How does a small protein hold on to a phenylalanine that sits in a loop, with lysines on one side and a strand on the other? That aromatic ring is the most distinctive feature of this site. The target is a protein from the virus Diadromus pulchellus ascovirus 4a, catalogued as "Complete DpAV4 genome"; the sequence used may be only one domain of it.

Target sequence: MLTISIDVGIKNYAVLLVENERPVLVVNLNMMPYSAPKLKTELDRIIGDKEVQTVIVERQMVQSHAIYRVASHTEMYFAMAHPSAEYIVCDPKLKDLKGVKGYAARKTKAIECAKKYLQEEGMLDILASIDAHKKKDDMCDAICQWLWFCANRVKKFNVTIK

Starting binder, 85 residues: VILELADPDNPDIVDVIIRIVNNGDGTFTLMVEAANPDDLDLAEKVRQAFGGGDSRTMTLSQLELFLESIADDDIVERIIRRLLQ

This is the structural model for those sequences.
Amino acid sequence: MLTISIDVGIKNYAVLLVENERPVLVVNLNMMPYSAPKLKTELDRIIGDKEVQTVIVERQMVQSHAIYRVASHTEMYFAMAHPSAEYIVCDPKLKDLKGVKGYAARKTKAIECAKKYLQEEGMLDILASIDAHKKKDDMCDAICQWLWFCANRVKKFNVTIK
Amino acid sequence: VILELADPDNPDIVDVIIRIVNNGDGTFTLMVEAANPDDLDLAEKVRQAFGGGDSRTMTLSQLELFLESIADDDIVERIIRRLLQ
């Protein structure tokens, strides 16, 4: 069963695959020239015949027409190919790191957050995949999106510590 | 450390019990038990966040991430302090 976290883009379509609560693959796909069949072909190639439990994507704003179209095609792909998967659209502002202002600072913080987690977990192959790509923030955003999902997937209880 | 989890809407009823053992090697073993036979949904949601089993060994980072999904930041901090004593 896969959990899939996607940072939607055209030149930088970042996909994280998680299996058994452990990242197993992160890639940054170049979808240029973009078409819906290309999106389908790339997602089919990455997912293969694996069962998908959960898909997490960032909500896109309509003013980014090209990206919004890709996000809509992404949702339709999963609705058709993996209809039993839960498709979760997350608010990009909820991923903002507390106390971090400005685009450049948030980009740096996302890279730091993702790499810290991967280093602590000994995920050297995933770290190598990130480091091999010139533009690292898209894959790190997909990882941080998954970490946010993990920290928010249940609910706050009244907790008594014994 | 033992955690008793109650829905804020029904605070007198324990829904989930979580036992946490500090293994002493930088890892923690967590065990999840449903405590309310009349409402298993909450325990199942916690179990899913746990990887679908009733027991899992985690690093500190994984433990903090899990605890954040069920408790406010101040409670998470108190749990961690208790475990590291």
């Amino acid at each position: 069963m896969l959990t899939i976290s996607i940072d939607v883009g055209i030149k930088n379509y970042a996909v994280l695959l998680v299996e058994n609560e452990r990242p197993v693959l992160v890639v940054n796909l170049n979808m240029m020239p973009y078409s819906a069949p290309k999106l389908k072909t790339e997602l089919d190639r990455i997912i293969g015949d694996k069962e998908v439990q959960t898909v997490i994507v960032e909500r896109q704003m309509v003013q980014s027409h090209a990206i919004y179209r890709v996000a809509s095609h992404t949702e339709m792909y999963f609705a058709m190919a993996h209809p039993s998967a839960e498709y979760i659209v997350c608010d990009p502002k909820l991923k903002d790191l507390k106390g971090v202002k400005g685009y450049a600072a948030r980009k740096t913080k996302a890279i730091e957050c993702a790499k810290k987690y991967l280093q602590e977990e000994g995920m050297l192959d995933i770290l190598a995949s990130i480091d091999a790509h010139k533009k690292k923030d898209d894959m790190c955003d997909a990882i941080c999106q998954w970490l946010w999902f993990c920290a928010n997937r249940v609910k706050k209880f009244n907790v008594t510590i014994k | 450390v033992i955690l008793e989890l109650a829905d804020p809407d029904n605070p007198d009823i324990v829904d989930v019990i979580i036992r946490i053992v500090n293994n002493g090697d930088g890892t923690f073993t967590l065990m999840v038990e449903a405590a309310n036979p009349d409402d298993l949904d909450l325990a199942e949601k916690v179990r899913q966040a746990f990887g679908g089993g009733d027991s899992r060994t985690m690093t500190l980072s994984q433990l903090e991430l899990f605890l954040e999904s069920i408790a406010d930041d101040d409670i998470v901090e108190r749990i961690i302090r208790r475990l590291l004593q």

What is known, and how? Every structure and every outcome here comes from calculation; nothing was tested at the bench.

Where does the starting binder sit? The phenylalanine is the target's F157. In the model, the binder's first strand (I2 to A6) runs along target strand N158 to K162, sharing backbone hydrogen bonds, while L3 and L5 pack on V159, I161 and F157. L42 and V46, on the binder's first helix, also cover F157. The second helix, S61 to I70, lies near Y117, E120, E121, L147, C150 and A151, and the third helix reaches V159 and I161. This is the first parent sequence, and each design below is compared with the parent sequence of its moment.

## Design 1: V46M

What happens when V46, in the binder's first helix, becomes methionine?

Prediction: V46M scores below the parent sequence, which stays as it was. The valine packs on the target's F157. The methionine packs on V154 instead, so this position no longer helps cover the aromatic ring. The longer, flexible side chain probably suits this spot less well than a compact one.

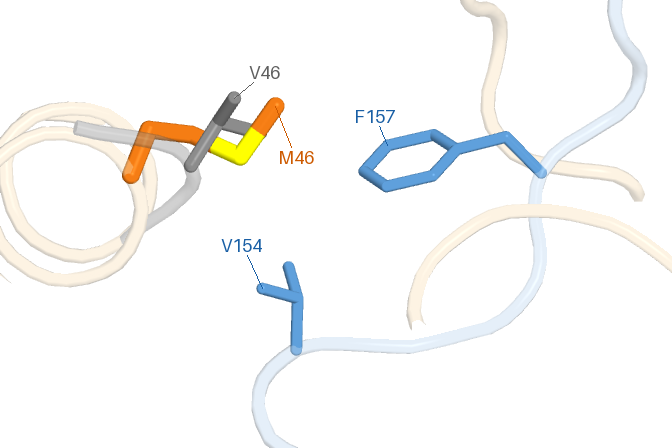
Close-up of V46M, with the old side chain in gray, the new one in orange and target residues V154 and F157 in blue. Only one of the repeated predictions is pictured each time, with dashes for its possible hydrogen bonds; some don't hold up in repeat predictions, and the text doesn't count them.

## Design 2: E4K + L65F

What if strand residue E4 becomes lysine while L65, in the second helix, becomes phenylalanine?

Prediction: the pair is predicted to impair binding by a large margin, and the parent sequence is kept. E4 pairs through its backbone with the target's T160 and lies against K162; L65 packs on L147 and C150. With both changes, the model finds no dependable placement for the binder. A lysine facing K162 puts like charges together, a likely part of the trouble, but the larger ring at 65 arrives at the same time and the two effects can't be separated.

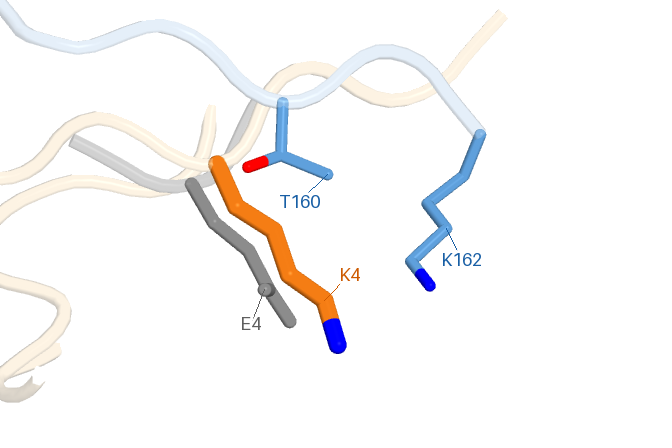
Close-up of E4K, with target residues T160 and K162.

## Design 3: L42K

Can L42, in the first helix, be exchanged for a lysine?

Prediction: L42K is a far poorer predicted binder, so the parent sequence remains. L42 packs on the target's F157, and with lysine there the predicted complex loses its definition. This is a single change, so the loss belongs to it. The likely reason is polarity: a charged side chain is a weak substitute for a greasy one against an aromatic ring.

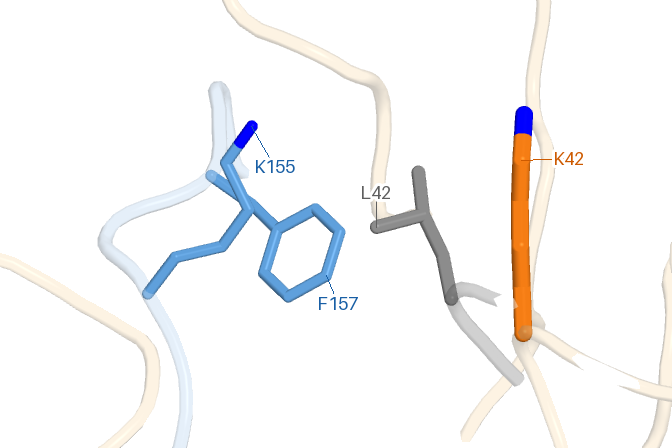
Close-up of L42K, the variant laid onto the earlier design's pose, with target residues K155 and F157.

## Design 4: F50M

What does methionine do in place of F50, near the end of the first helix?

Prediction: F50M scores above the parent sequence and replaces it. Neither the phenylalanine nor the methionine keeps a steady contact with the target, so the interface offers no explanation. The benefit may come from within the binder itself, but the contacts can't show that.

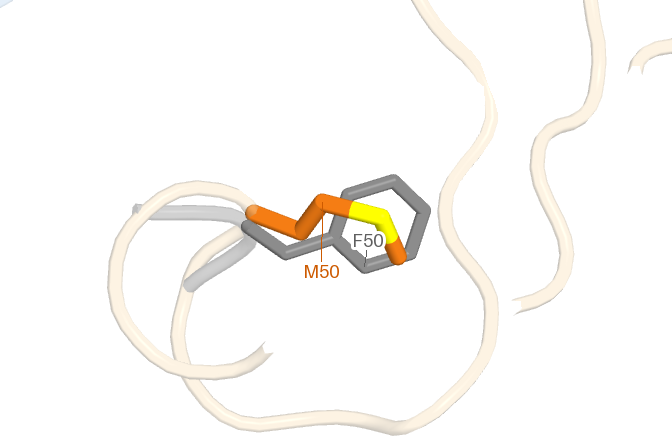
Close-up of F50M; no target residue is close enough to be drawn.

## Design 5: L30P + E64R

What follows if L30, in the binder's third strand, becomes proline and E64, in the second helix, becomes arginine?

Prediction: binding is predicted to suffer badly, and the parent sequence, now carrying M50, stays. Neither position touches the target steadily before or after. The losses appear elsewhere: P8 leaves N158, T59 leaves E121 and S61 leaves Y117. Proline has no backbone N–H to offer a neighboring strand, so it may well disturb the binder's own fold, although E64R could share the blame.

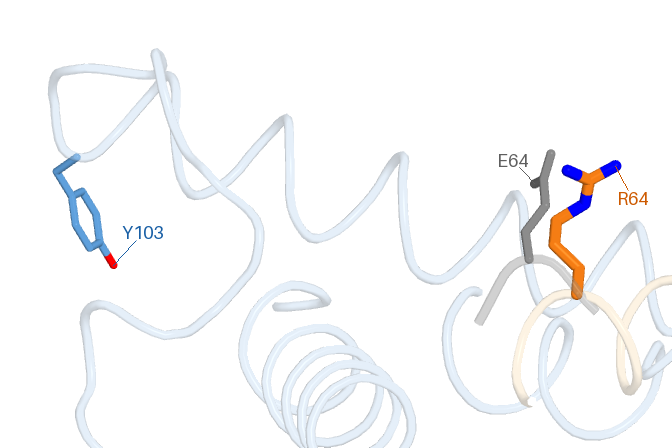
Close-up of E64R, with target residue Y103.

## Design 6: D73Q

Does the negative charge of D73, at the start of the third helix, matter?

Prediction: D73Q scores level with the parent sequence, which is retained. The very first model showed D73 in a salt bridge with the target's K98, but in the current parent sequence that contact is no longer steady, and glutamine makes none either. With no lasting partner to lose, removing the charge would be expected to cost little.

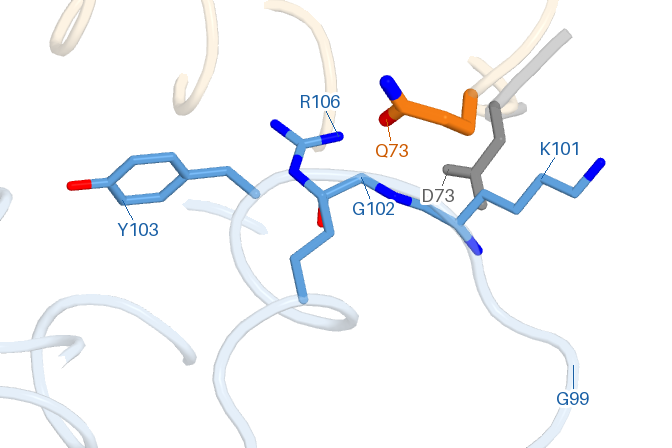
Close-up of D73Q, with target residues G99, K101, G102, Y103 and R106.

## Design 7: L65E + R78Q

What if L65 in the second helix turns acidic while R78 in the third helix becomes glutamine?

Prediction: this double change scores far below the parent sequence and is dropped. In the current model L65 packs on the target's Y117, a contact that glutamate does not keep. R78 packs on I161, and glutamine hardly reaches it. P8 also comes away from F157 and N158, and A49 from R153. Swapping a greasy side chain for a charged one probably hurts at 65, but the share owed to R78Q is unknown.

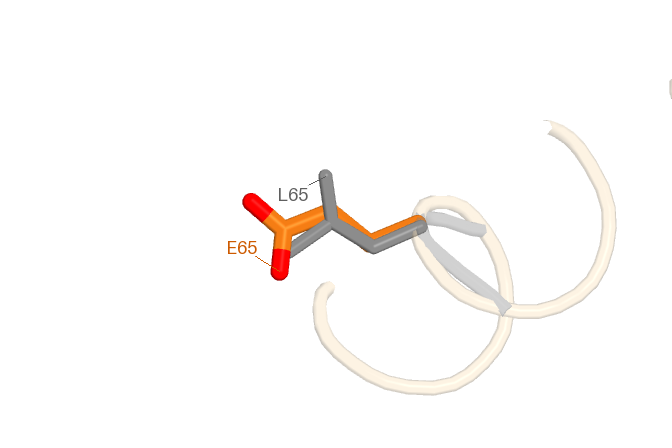
Close-up of L65E, the old binder laid onto the new pose; no target residue is close enough to be drawn.

## Design 8: D7G + L42E

How does the binder fare when loop residue D7 loses its side chain and L42 becomes glutamate?

Prediction: D7G + L42E is a much poorer predicted binder, and the parent sequence holds. D7 forms a salt bridge with the target's K155, which glycine cannot make, while L42 packs on F157. The model no longer settles on a reliable arrangement. L42 has now been replaced by a positive and by a negative residue with similar results, which suggests that charge of either sign is unwelcome beside F157. How much D7G adds remains open.

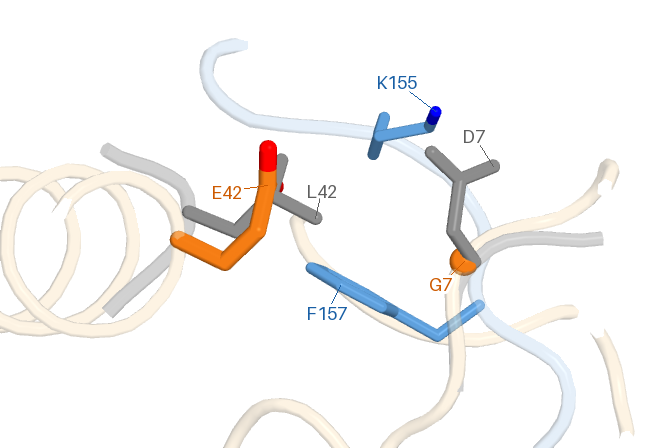
Close-up of D7G and L42E, the variant laid onto the earlier design's pose, with target residues K155 and F157.

## Design 9: A49W + V76E

Is there room for tryptophan at A49, in the first helix, with V76 in the third helix changed to glutamate?

Prediction: the combination is predicted to impair binding severely, leaving the parent sequence in place. Yet W49 gains contacts: it keeps R153, adds V154 and hydrogen-bonds to the backbone of C150. Meanwhile P8 loses N158 and L65 loses Y117. Perhaps so bulky a side chain shifts the binder off its better contacts. V76E touches nothing on the target, but its effect can't be ruled out.

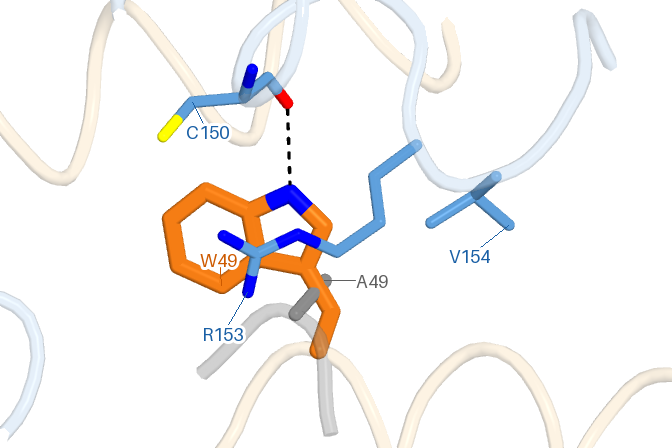
Close-up of A49W, with target residues C150, R153 and V154.

## Design 10: L3M

Will methionine do the work of L3, in the middle of the first strand?

Prediction: L3M scores far below the parent sequence, which is unchanged. L3 packs on the target's V159 and I161, and once it is methionine the predicted pose becomes unreliable. Both side chains are hydrophobic and similar in size, so the contacts alone do not explain so steep a fall. What the design does show is how sensitive this position is in the model.

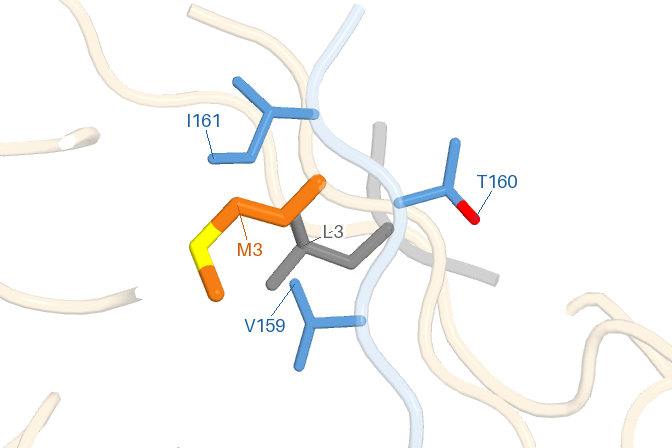
Close-up of L3M, with target residues V159, T160 and I161.

## Design 11: L5E + E68D

What if L5, in the first strand, becomes glutamate and E68, in the second helix, is shortened to aspartate?

Prediction: the pair is a far poorer predicted binder, so the parent sequence stands. L5 packs on the target's F157 and V159; E68 packs on A151, and its backbone hydrogen-bonds to K156. After the changes no trustworthy complex is predicted. Placing a charge against two hydrophobic residues is the likelier cause, though E68D is not tested separately.

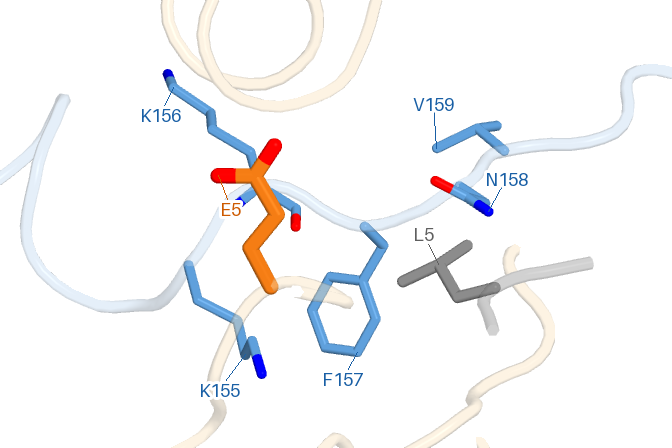
Close-up of L5E, the variant laid onto the earlier design's pose, with target residues K155, K156, F157, N158 and V159.

## Design 12: Q62R + I75T

What do arginine at Q62, in the second helix, and threonine at I75, in the third, do together?

Prediction: Q62R + I75T is predicted to improve binding and becomes the parent sequence. Q62 hydrogen-bonds to the target's E121. R62 gives up that bond but still packs on E121, forms a salt bridge with E21, and both packs on and hydrogen-bonds to Y117. It also lies near R153, a like charge. T75 still packs on V159, as isoleucine did, and A49 gains a backbone hydrogen bond to R153. The new opposite-charge pair with E21 is a plausible source of the gain, but I75T may contribute too.

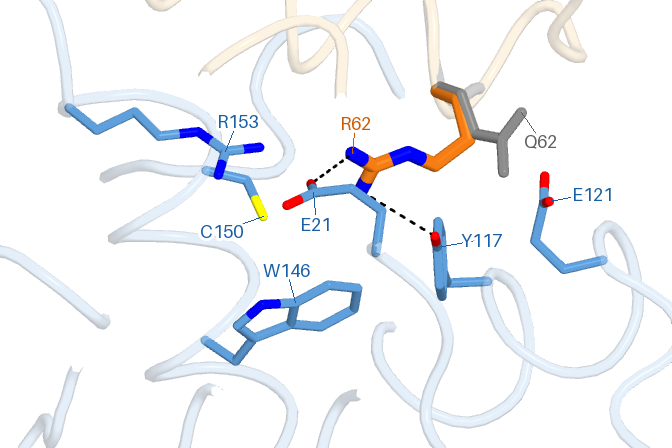
Close-up of Q62R, with target residues E21, Y117, E121, W146, C150 and R153.

## Design 13: V32I

Does a slightly larger side chain at V32, in the third strand, change anything?

Prediction: V32I performs about the same as the parent sequence, which is kept. Neither valine nor isoleucine touches the target steadily. The swap adds a single carbon and stays hydrophobic, so a neutral result is unsurprising.

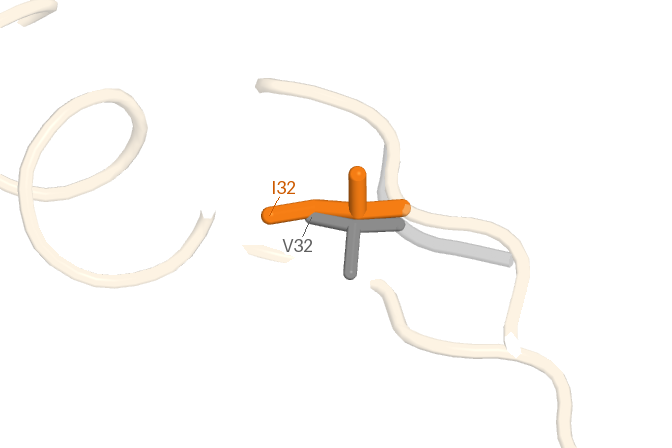
Close-up of V32I; no target residue is close enough to be drawn.

## Design 14: V46I + S61T

What if V46, in the first helix, becomes isoleucine and S61, in the second, becomes threonine?

Prediction: the pair scores above the parent sequence and takes its place. I46 stays packed on the target's F157, as valine was. T61 keeps both of serine's contacts, packing on Y117 and hydrogen-bonding to E120. The only listed loss is L65's contact with C150. Each change adds one carbon, which may fill the same contacts a little better, but which change matters more is not resolved.

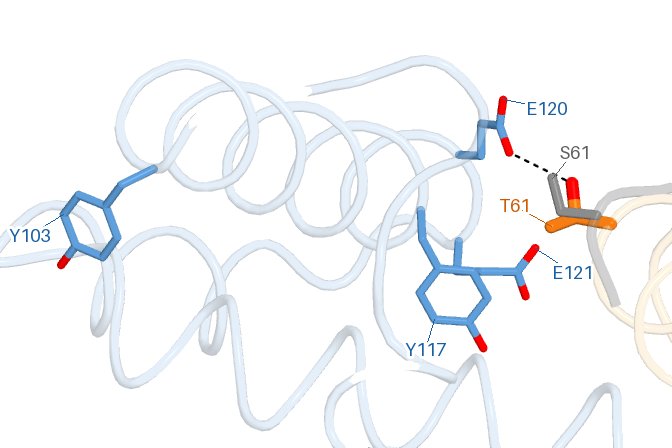
Close-up of S61T, with target residues Y103, Y117, E120 and E121.

## Design 15: D72R

Can the charge of D72, in the loop before the third helix, be reversed?

Prediction: D72R makes no real difference, and the parent sequence stays. Aspartate only grazes the target's K156, and so does arginine. S69 gains a contact with N152, without visible benefit. A side chain with so slight a contact probably has little influence, whatever its charge.

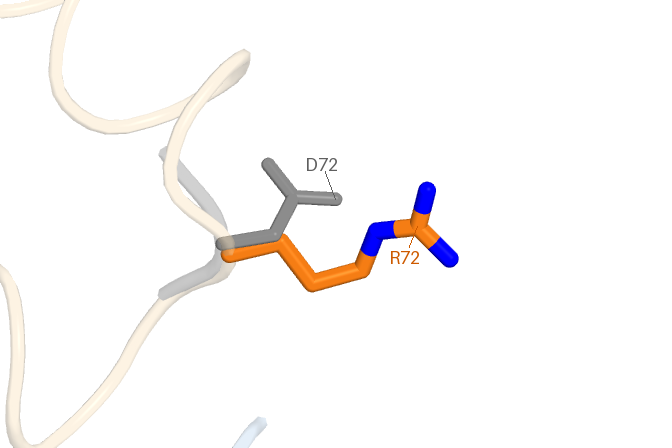
Close-up of D72R; no target residue is close enough to be drawn.

## Design 16: L65R

How does L65, in the second helix, respond to arginine as a lone change?

Prediction: L65R falls far below the parent sequence and is set aside. R65 actually touches more of the target than leucine does, packing on Y117, L147 and C150. But T59 loses E121, and R62 loses both its packing and its hydrogen bond with Y117. A charged side chain is probably a poor match for the hydrophobic L147, and it comes at the expense of neighbors that were well placed.

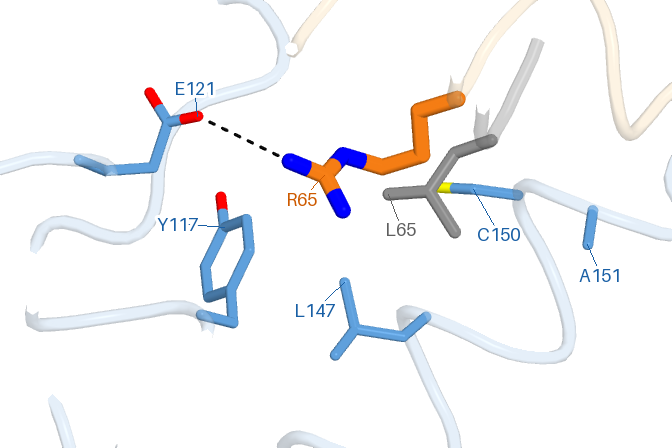
Close-up of L65R, with target residues Y117, E121, L147, C150 and A151.

## The best design

Which sequence comes out ahead? It is the parent sequence left by V46I + S61T, which also carries F50M and Q62R + I75T. It is a far better predicted binder than the starting design, and its modelled interface is well defined.

Final binder: VILELADPDNPDIVDVIIRIVNNGDGTFTLMVEAANPDDLDLAEKIRQAMGGGDSRTMTLTRLELFLESIADDDTVERIIRRLLQ

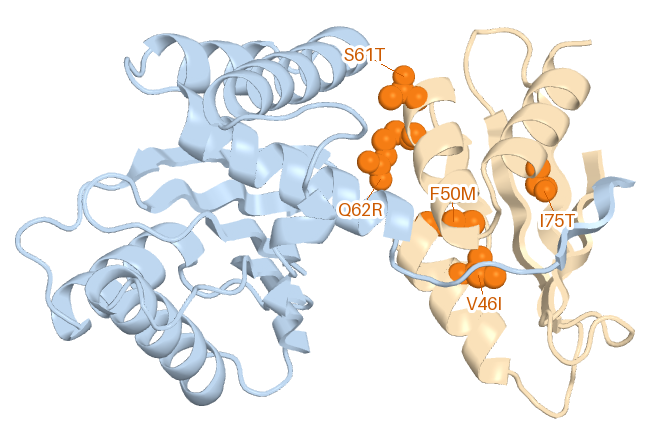
The whole final complex, with the target in pale blue, the binder in pale orange and the side chains that differ from the start as orange spheres.

## What this target wants

What do the predictions favor around F157? They favor hydrophobic side chains. L42 should stay greasy, since lysine alone and glutamate in a pair both score far lower. At 46, isoleucine keeps the contact with F157 and methionine does not, though isoleucine's gain is shared with S61T.

And along the strand? Leucine at 3 looks hard to replace, as even methionine fails there. L5 probably needs to stay hydrophobic, and E4 and D7 suit the nearby K162 and K155, but these three were changed only in pairs.

What about the second helix? Leucine is favored at 65: arginine fails alone, and phenylalanine and glutamate fail in company. Next to it, the target's acidic E21, E120 and E121 favor arginine at 62 and a small hydroxyl side chain at 61, with the credit shared in both cases.

What should be avoided? Charge on the hydrophobic positions, and probably a bulky tryptophan at 49 or a proline in the strand at 30. Extra contacts are no guarantee, since W49 and R65 both gain some in designs that score far lower. Positions 32, 72 and 73 tolerate the changes tried, while F50M helps for reasons the interface does not reveal.